# Reading an antibody interface, edit by edit

Target, a Regulator of ribonuclease activity B domain-containing protein: MQRNPDLYPNDDNGDTLWHIAQQGVDLSKPREIAFSVVFPTKESALEFSVTLLRFEQKVRCCHYAENTAFPMDVTVYPTMVPSYKAISAFEEELATEAKPLGGLNDGWEFSVDTKDA

Starting antibody Fv: VH: EVQLQESGPSLVKPSQTLSLTCSVTGDSLTFYAESWIRKFPGNKLEYMGYITYSDNTYYHPSLKSRISITRDTSKNQHYLQLSSVTTEDTATYYCANASLNYWGEGTLVTVSA VL: DIVLTQSPATLSVTPGDSVSLSCRASQSVSSRLHWYQQKSHESPRLLIKYASSRESGIPSRFSGSGSGTDFTLSINSVETEDFGMYFCQQDYDPPYTFGGGTKLEIK

Modelled complex:
Amino acid sequence: MQRNPDLYPNDDNGDTLWHIAQQGVDLSKPREIAFSVVFPTKESALEFSVTLLRFEQKVRCCHYAENTAFPMDVTVYPTMVPSYKAISAFEEELATEAKPLGGLNDGWEFSVDTKDA
Amino acid sequence: EVQLQESGPSLVKPSQTLSLTCSVTGDSLTFYAESWIRKFPGNKLEYMGYITYSDNTYYHPSLKSRISITRDTSKNQHYLQLSSVTTEDTATYYCANASLNYWGEGTLVTVSA
Amino acid sequence: DIVLTQSPATLSVTPGDSVSLSCRASQSVSSRLHWYQQKSHESPRLLIKYASSRESGIPSRFSGSGSGTDFTLSINSVETEDFGMYFCQQDYDPPYTFGGGTKLEIK
């Protein structure tokens, strides 16, 4: 299949979605997507998590010792159709909320059930 | 960029219901909640309540019996209703997101017989 | 309810002066204390989030400090555009509350 640059722009998100589509994954279905945001301190990660919980988001906060500058990972699990536009918009909302706490977006992923593949 | 704008009547009679609309334009916000705040004469600010994208509400305890916050996602709007108003409800009313970093322009509502 | 007490109520200064505005909470709000500016005929504008994090587009002459119960907004070399009302706000524990405000006015 050919890469449509309107659906898969030439950037990290477009590349990632293109590779997933090439695996035969149906990108038209709503999916729970894991977005990671990393923090330099436990306190900042916890404050970010409180804000997400008030927005009724599903979150997980854990220590990630391999990243000495940003050891705290907060993962949030919204459900959406995984389009380039929806994913990029959600990352922008996360970056806006994370910036005053020193947080940085650290990518996204979703699992594919074998019956969906 | 998100933009918020309040609309509704500027004059309401005592005992009536105050009804305001907040219209949200610009980039879509997927997990923000929508808030209402009012500013009384004399510069006192009161956080009135919010509604989430799943229609869960929080209301200030002093308003709980009179306030209703609702929304219509198809119109990108949320609404404030405050029943049984008195002159003490005269204020400038603002809509904002729950984190209070995006505010509307505000609308003055006067409650007068 | 968490009461936020701002002092002074009014602060009269000449442009170029440096000032500090106080906000004291009746119980700890950790770092969930935020500062707003409101000029005449405008809506509130977020200046400082989480006690010390300056919002994007806010001049560097504004800074915030404190945690727990005692918080300070500092303006280094006040400019004529800075006159107006300043409010602190907490979102640590419901009901969320604002301080009574400090009016910054020209001497």

The site combines target helices, bearing Glu47, Phe55, Phe90, Glu93 and Pro100, with loop residues such as Glu56. HC and LC mark the antibody's heavy and light chains, each numbered sequentially; unmarked residues belong to the target. All structures, and all verdicts on whether binding rises, falls or holds, come from computation rather than measurement.

## The light-chain edge and the heavy-chain loops

Step 1 changes LC serine 30 to alanine, LC tyrosine 50 to alanine and LC tryptophan replaces tyrosine 96. Predicted binding is much weaker, and the model cannot place the antibody reliably. LC Tyr50 rests on Pro100 and Leu101, while the other two positions only graze the target, so losing that ring is a plausible cause.

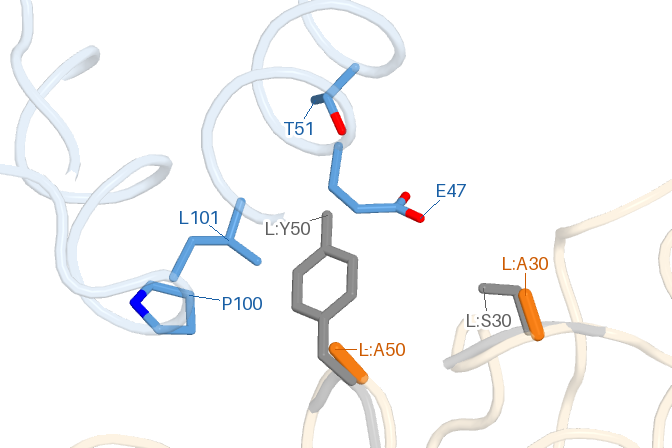
LC Ala50 and Ala30 overlaid on the earlier pose near Glu47, Thr51, Pro100 and Leu101, with old side chains gray, new ones orange and target residues blue. Only one of the repeated predictions is pictured each time, with dashes for its possible hydrogen bonds; the description keeps to bonds found in a majority of the models.

Step 2 changes HC tyrosine 53 to lysine, LC aspartate 91 to glutamate and LC tyrosine 96 to leucine. Computed binding drops sharply, leaving no dependable structure. HC Tyr53 hydrogen-bonds to the Glu56 backbone, and the LC Asp91 backbone to Arg54; either arrangement may be disturbed.

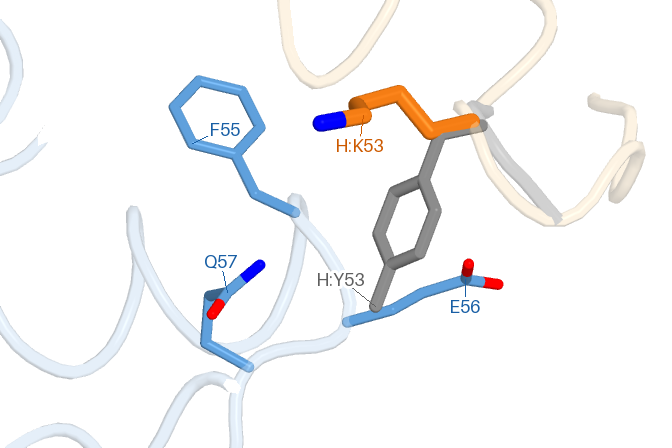
HC Lys53 overlaid on the earlier pose beside Phe55, Glu56 and Gln57.

Step 3, HC phenylalanine 31 to tryptophan with LC arginine 32 to tyrosine, gives a far poorer predicted binder of uncertain placement. Tryptophan may crowd the space among Gln57, Phe90, Glu93 and Leu94, and tyrosine cannot reproduce the LC Arg32 salt bridge with Glu47.

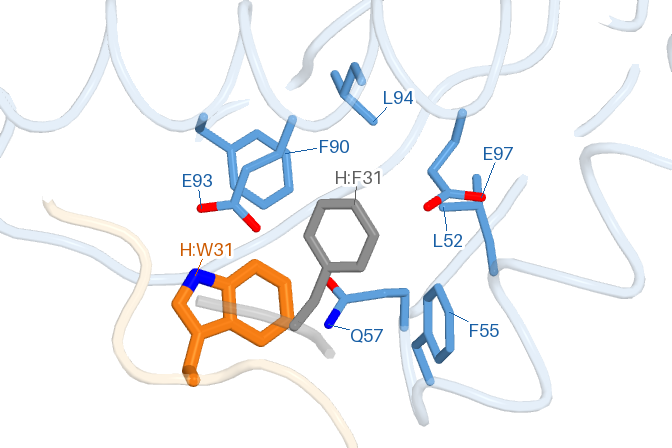
HC Trp31 overlaid on the earlier pose near Gln57, Phe90, Glu93 and Leu94.

Step 4 changes HC threonine 52 to asparagine, HC alanine 98 to threonine and LC arginine 32 to asparagine. Predicted binding is far weaker, with the complex unresolved. The Glu47 charge partner disappears again, while the HC edits alter side chains lying against Glu56 and Phe55.

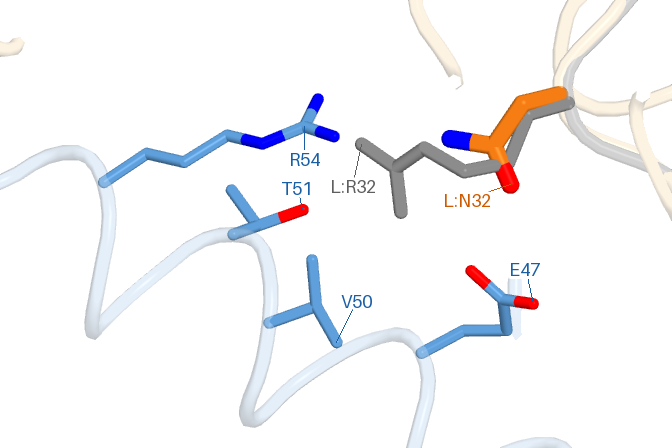
LC Asn32 overlaid on the earlier pose near Glu47, Thr51 and Arg54.

## The helical face around Phe90 and Glu93

Step 5 changes HC phenylalanine 31 to aspartate, HC serine 99 to arginine and LC lysine 49 to tryptophan. Computed binding falls steeply, and no trustworthy pose emerges. Aspartate would bring negative charge beside Glu93, and tryptophan cannot keep the LC Lys49 salt bridge with Glu97.

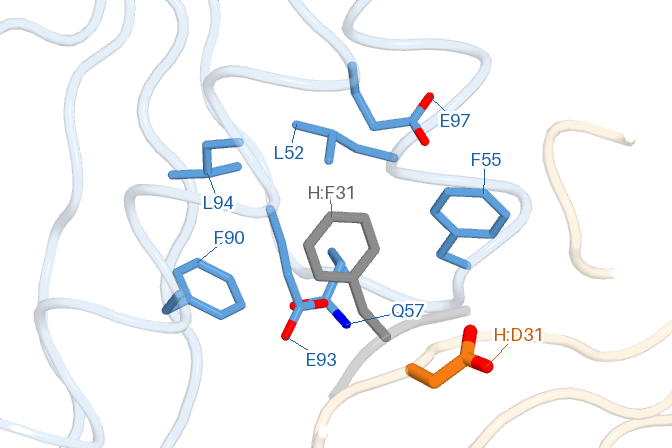
HC Asp31 overlaid on the earlier pose near Phe90, Glu93 and Leu94.

Step 6 changes HC leucine 29 to glycine, HC phenylalanine 31 to proline and HC tyrosine 32 to leucine. This is a better predicted binder and becomes the best design so far. HC Gly29 skims Ala89, and HC Pro31 retains Phe90 and Glu93. Where the tyrosine met Phe55 and Glu97, HC Leu32 also reaches Leu52, Gln57, Phe90 and Glu93. The reshaped loop seems to seat leucine in a partly hydrophobic hollow, and the gain comes despite losing the LC Lys49 salt bridge.

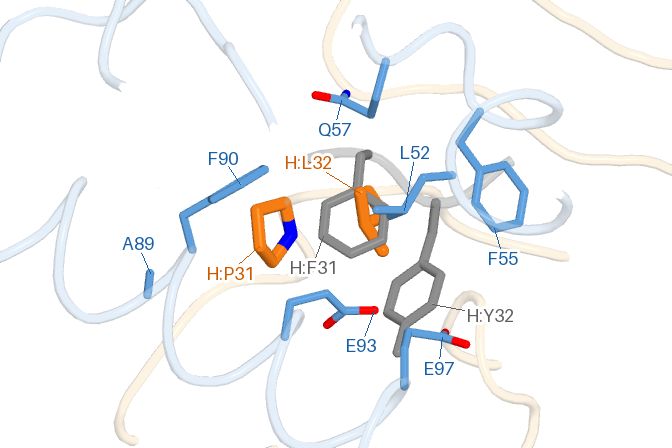
HC Leu32 and Pro31 near Leu52, Phe55, Phe90 and Glu93.

Step 7 changes HC serine 28 to glutamine and HC tyrosine 50 to leucine. Predicted binding is much weaker, without a credible structure. HC Ser28 hydrogen-bonds to Glu92, while HC Tyr50 touches Phe55 and bonds to the Arg54 backbone, which leucine's side chain cannot do.

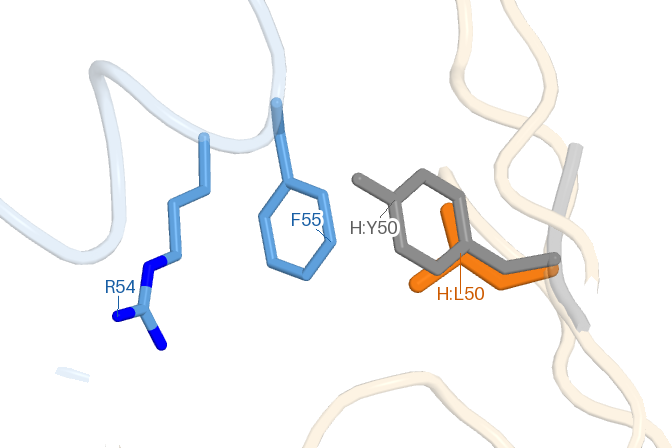
HC Leu50 overlaid on the earlier pose beside Arg54 and Phe55.

## Polar contacts across the site

Step 8 changes HC asparagine 56 to tyrosine, LC arginine 32 to threonine and LC serine 53 to tryptophan. The result is a far poorer predicted binder that cannot be confidently positioned. The original residues hydrogen-bond to Glu56, to Glu47 and Thr51, and to the Pro100 backbone, respectively, so several anchors are at risk together.

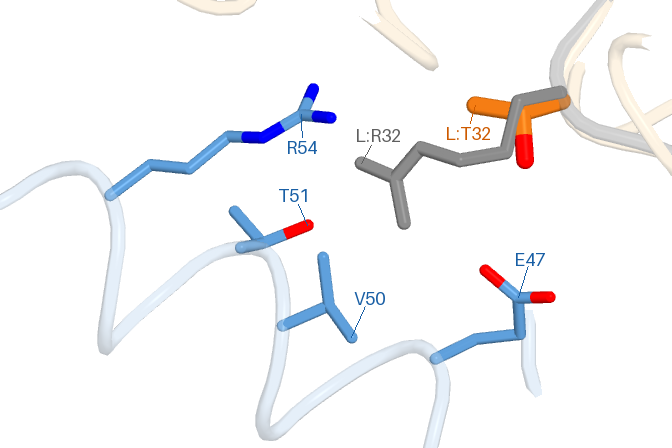
LC Thr32 overlaid on the earlier pose near Glu47, Thr51 and Arg54.

Step 9 changes HC alanine 98 to tyrosine, LC arginine 32 to tyrosine and LC proline 94 to aspartate. Computed binding goes far down, and the pose is doubtful. LC Pro94 has no steady contact; likelier causes are the lost Glu47 pairing and a bulky ring against Phe55.

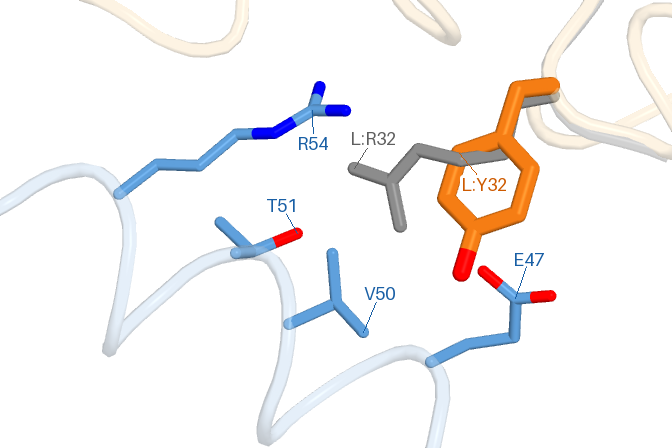
LC Tyr32 overlaid on the earlier pose near Glu47, Thr51 and Arg54.

Step 10 changes HC tyrosine 53 to phenylalanine, HC serine 99 to tyrosine and LC tyrosine 92 to isoleucine. Predicted binding weakens greatly, with no reliable placement. HC Ser99 hydrogen-bonds to Glu97, where a ring may not fit, and isoleucine could distort the LC backbone that holds Arg54.

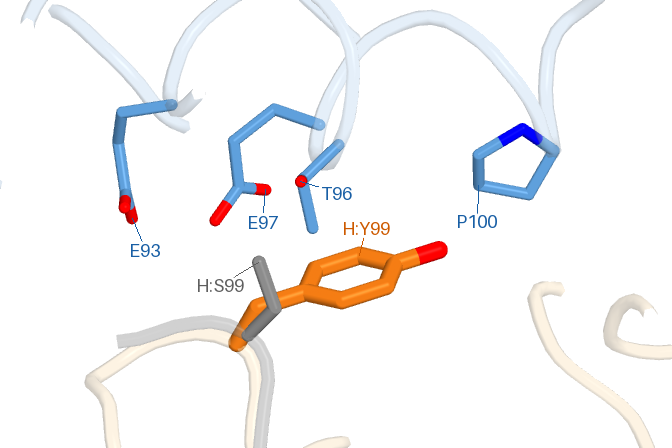
HC Tyr99 overlaid on the earlier pose near Glu93, Thr96 and Glu97.

Step 11 changes HC threonine 30 to aspartate, HC leucine 32 to serine and LC aspartate 91 to glutamate. Computed binding plunges, and the model settles on no convincing complex. Serine probably leaves the hollow underfilled, while aspartate approaches the acidic Glu93.

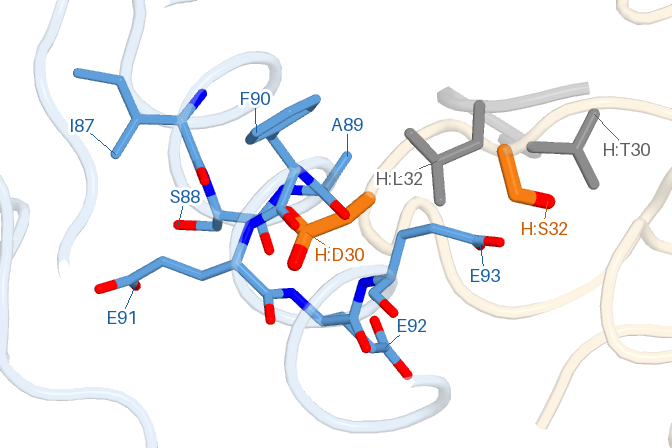
HC Ser32 and Asp30 overlaid on the earlier pose near Phe90, Glu92 and Glu93.

## Around Arg54, Phe55 and Glu56

Step 12 changes HC asparagine 56 to serine and LC tyrosine 96 to tryptophan. Predicted binding is essentially unchanged, and neither edit is kept. Serine preserves the Glu56 hydrogen bond, while tryptophan trades a bond to Arg54 for packing against Arg54 and Phe55. Its tolerance here suggests that tryptophan alone does not explain step 1.

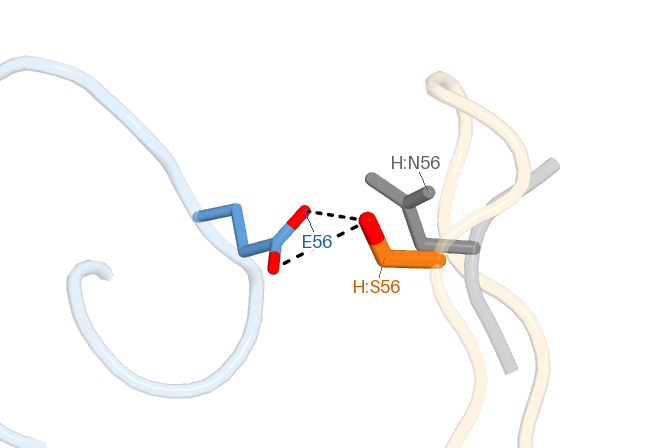
HC Ser56 beside Glu56.

Step 13 changes HC alanine 98 to glycine and LC tyrosine 96 to phenylalanine. Predicted binding is much stronger, and both edits carry forward. HC Gly98 only brushes Phe55, LC Phe96 lies against Arg54 instead of hydrogen-bonding to it, and HC Asn101 gains contact with Thr96. HC Tyr50 loses its Arg54 bond. Trimming may let the surfaces settle together, though the contacts do not clearly explain so large a gain.

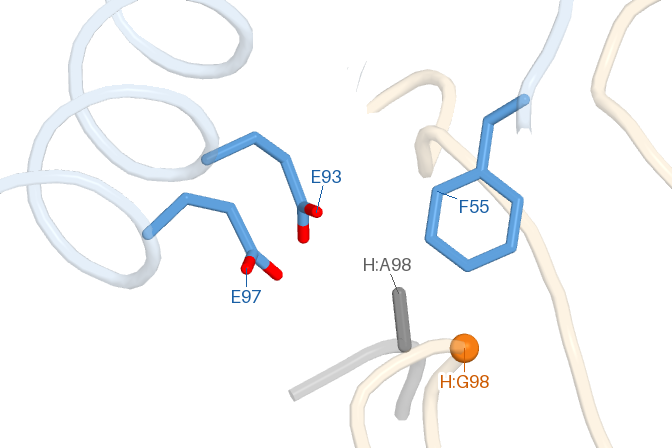
HC Gly98 near Phe55, Glu93 and Glu97.

Step 14 changes HC threonine 57 to alanine, LC glutamate 55 to methionine and LC tyrosine 92 to phenylalanine. Computed binding goes up, making this the best design so far. LC Met55 adds nonpolar contact with Pro100, which the glutamate lacked, and LC Phe92 keeps the backbone bond to Arg54. HC Ala57 makes no lasting contact, but neighboring HC Tyr58 now hydrogen-bonds to Glu56. Either new contact could contribute.

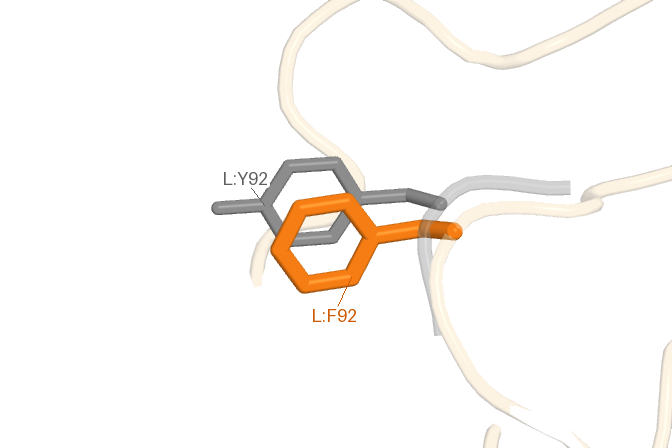
The LC tyrosine 92 to phenylalanine edit, with no target residue near enough to draw.

## The heavy-chain core and its light-chain flank

Step 15 changes HC proline 31 to phenylalanine and HC glycine 98 to alanine. This is a poorer predicted binder. HC Phe31 touches Glu93 as proline did, HC Ala98 presses on Phe55, and the pose shifts. New hydrogen bonds to Glu93 fail to compensate, suggesting that the smaller residues allow a better fit.

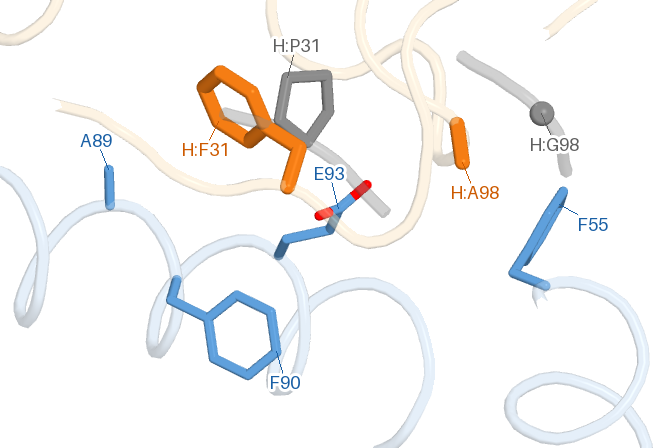
HC Phe31 and Ala98 near Phe55, Phe90 and Glu93.

Step 16 changes HC leucine 32 to isoleucine and HC serine 99 to glycine. Computed binding goes down. Isoleucine still occupies the hollow, exchanging Gln57 for Phe55, but glycine gives up the Glu97 hydrogen bond. HC Tyr53 and HC Tyr58 also lose bonds to Thr79 and Glu56, which may outweigh the returning LC Lys49 salt bridge.

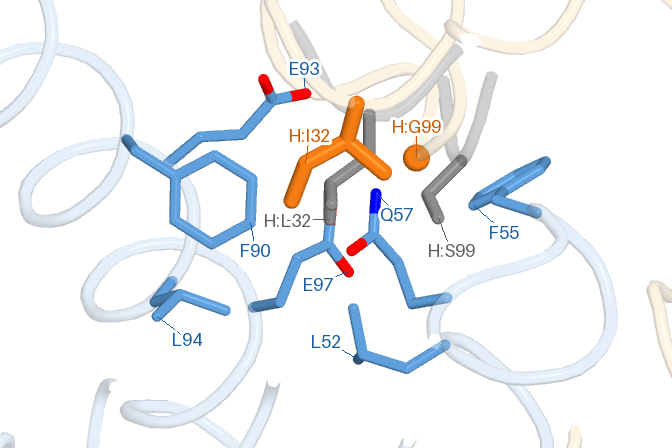
HC Ile32 and Gly99 near Leu52, Phe55, Phe90 and Glu97.

Step 17 changes HC asparagine 101 to aspartate, LC arginine 32 to leucine and LC serine 53 to tyrosine. Predicted binding is far weaker. HC Asp101 sits near the like-charged Glu97, LC Leu32 touches Glu47 without the salt bridge or hydrogen bonds, and LC Tyr53 loses the Pro100 backbone bond. Packing alone appears a poor substitute for these polar contacts.

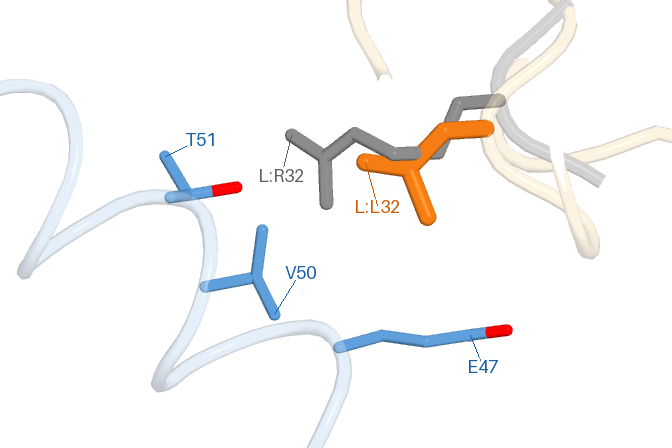
LC Leu32 near Glu47, Val50 and Thr51.

Step 18 changes HC leucine 32 to tyrosine, HC tyrosine 50 to arginine and LC tyrosine 50 to glutamate. Computed binding falls heavily, and the structure is uncertain. Tyrosine may suit the hollow less well than leucine, while charges replace rings that covered Phe55, Pro100 and Leu101.

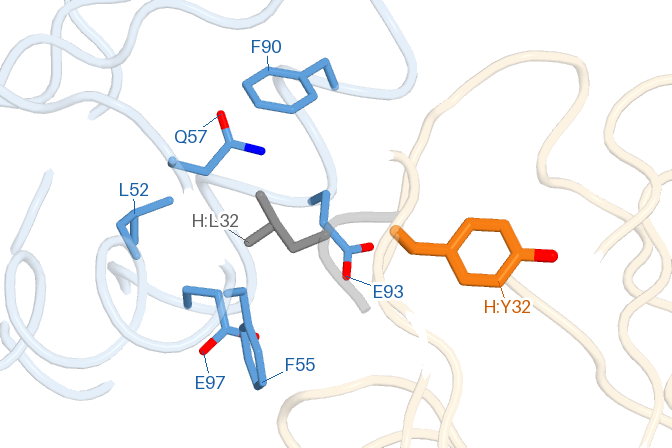
HC Tyr32 overlaid on the earlier pose near Leu52, Phe55, Phe90 and Glu93.

## What the target asks of a binder

The best design overall combines the edits of steps 6, 13 and 14, and is a far better predicted binder than the start, with a confidently modelled interface.

Final sequence: VH: EVQLQESGPSLVKPSQTLSLTCSVTGDSGTPLAESWIRKFPGNKLEYMGYITYSDNAYYHPSLKSRISITRDTSKNQHYLQLSSVTTEDTATYYCANGSLNYWGEGTLVTVSA VL: DIVLTQSPATLSVTPGDSVSLSCRASQSVSSRLHWYQQKSHESPRLLIKYASSRMSGIPSRFSGSGSGTDFTLSINSVETEDFGMYFCQQDFDPPFTFGGGTKLEIK

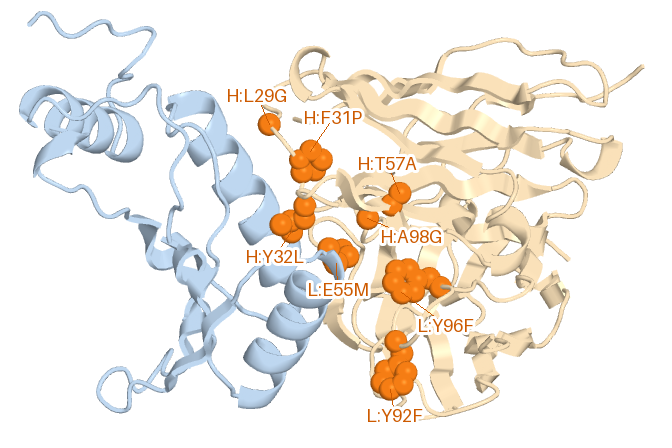
The whole final complex, target pale blue and binder pale orange, with side chains that differ from the start as orange spheres.

Because edits always come in groups, preferences at single positions remain inferences. The predictions favor HC Leu32 against Leu52 and Phe90, with compact HC Pro31 and HC Gly98. They favor nonpolar surface from HC Tyr50 at Phe55, LC Phe96 at Arg54, and LC Tyr50 and LC Met55 at Pro100.

The favored polar contacts pair LC Arg32 with Glu47; every variant lacking this arginine has much weaker predicted binding. Small hydrogen-bonding side chains suit HC 52 and 56 at Glu56, HC 99 at Glu97 and LC 53 at Pro100, while the backbones of LC 91 and 92 hold Arg54.

The predictions argue against acidic residues near Glu93 or Glu97, bulk at HC 98 and 99, and charges in place of the rings covering hydrophobic patches.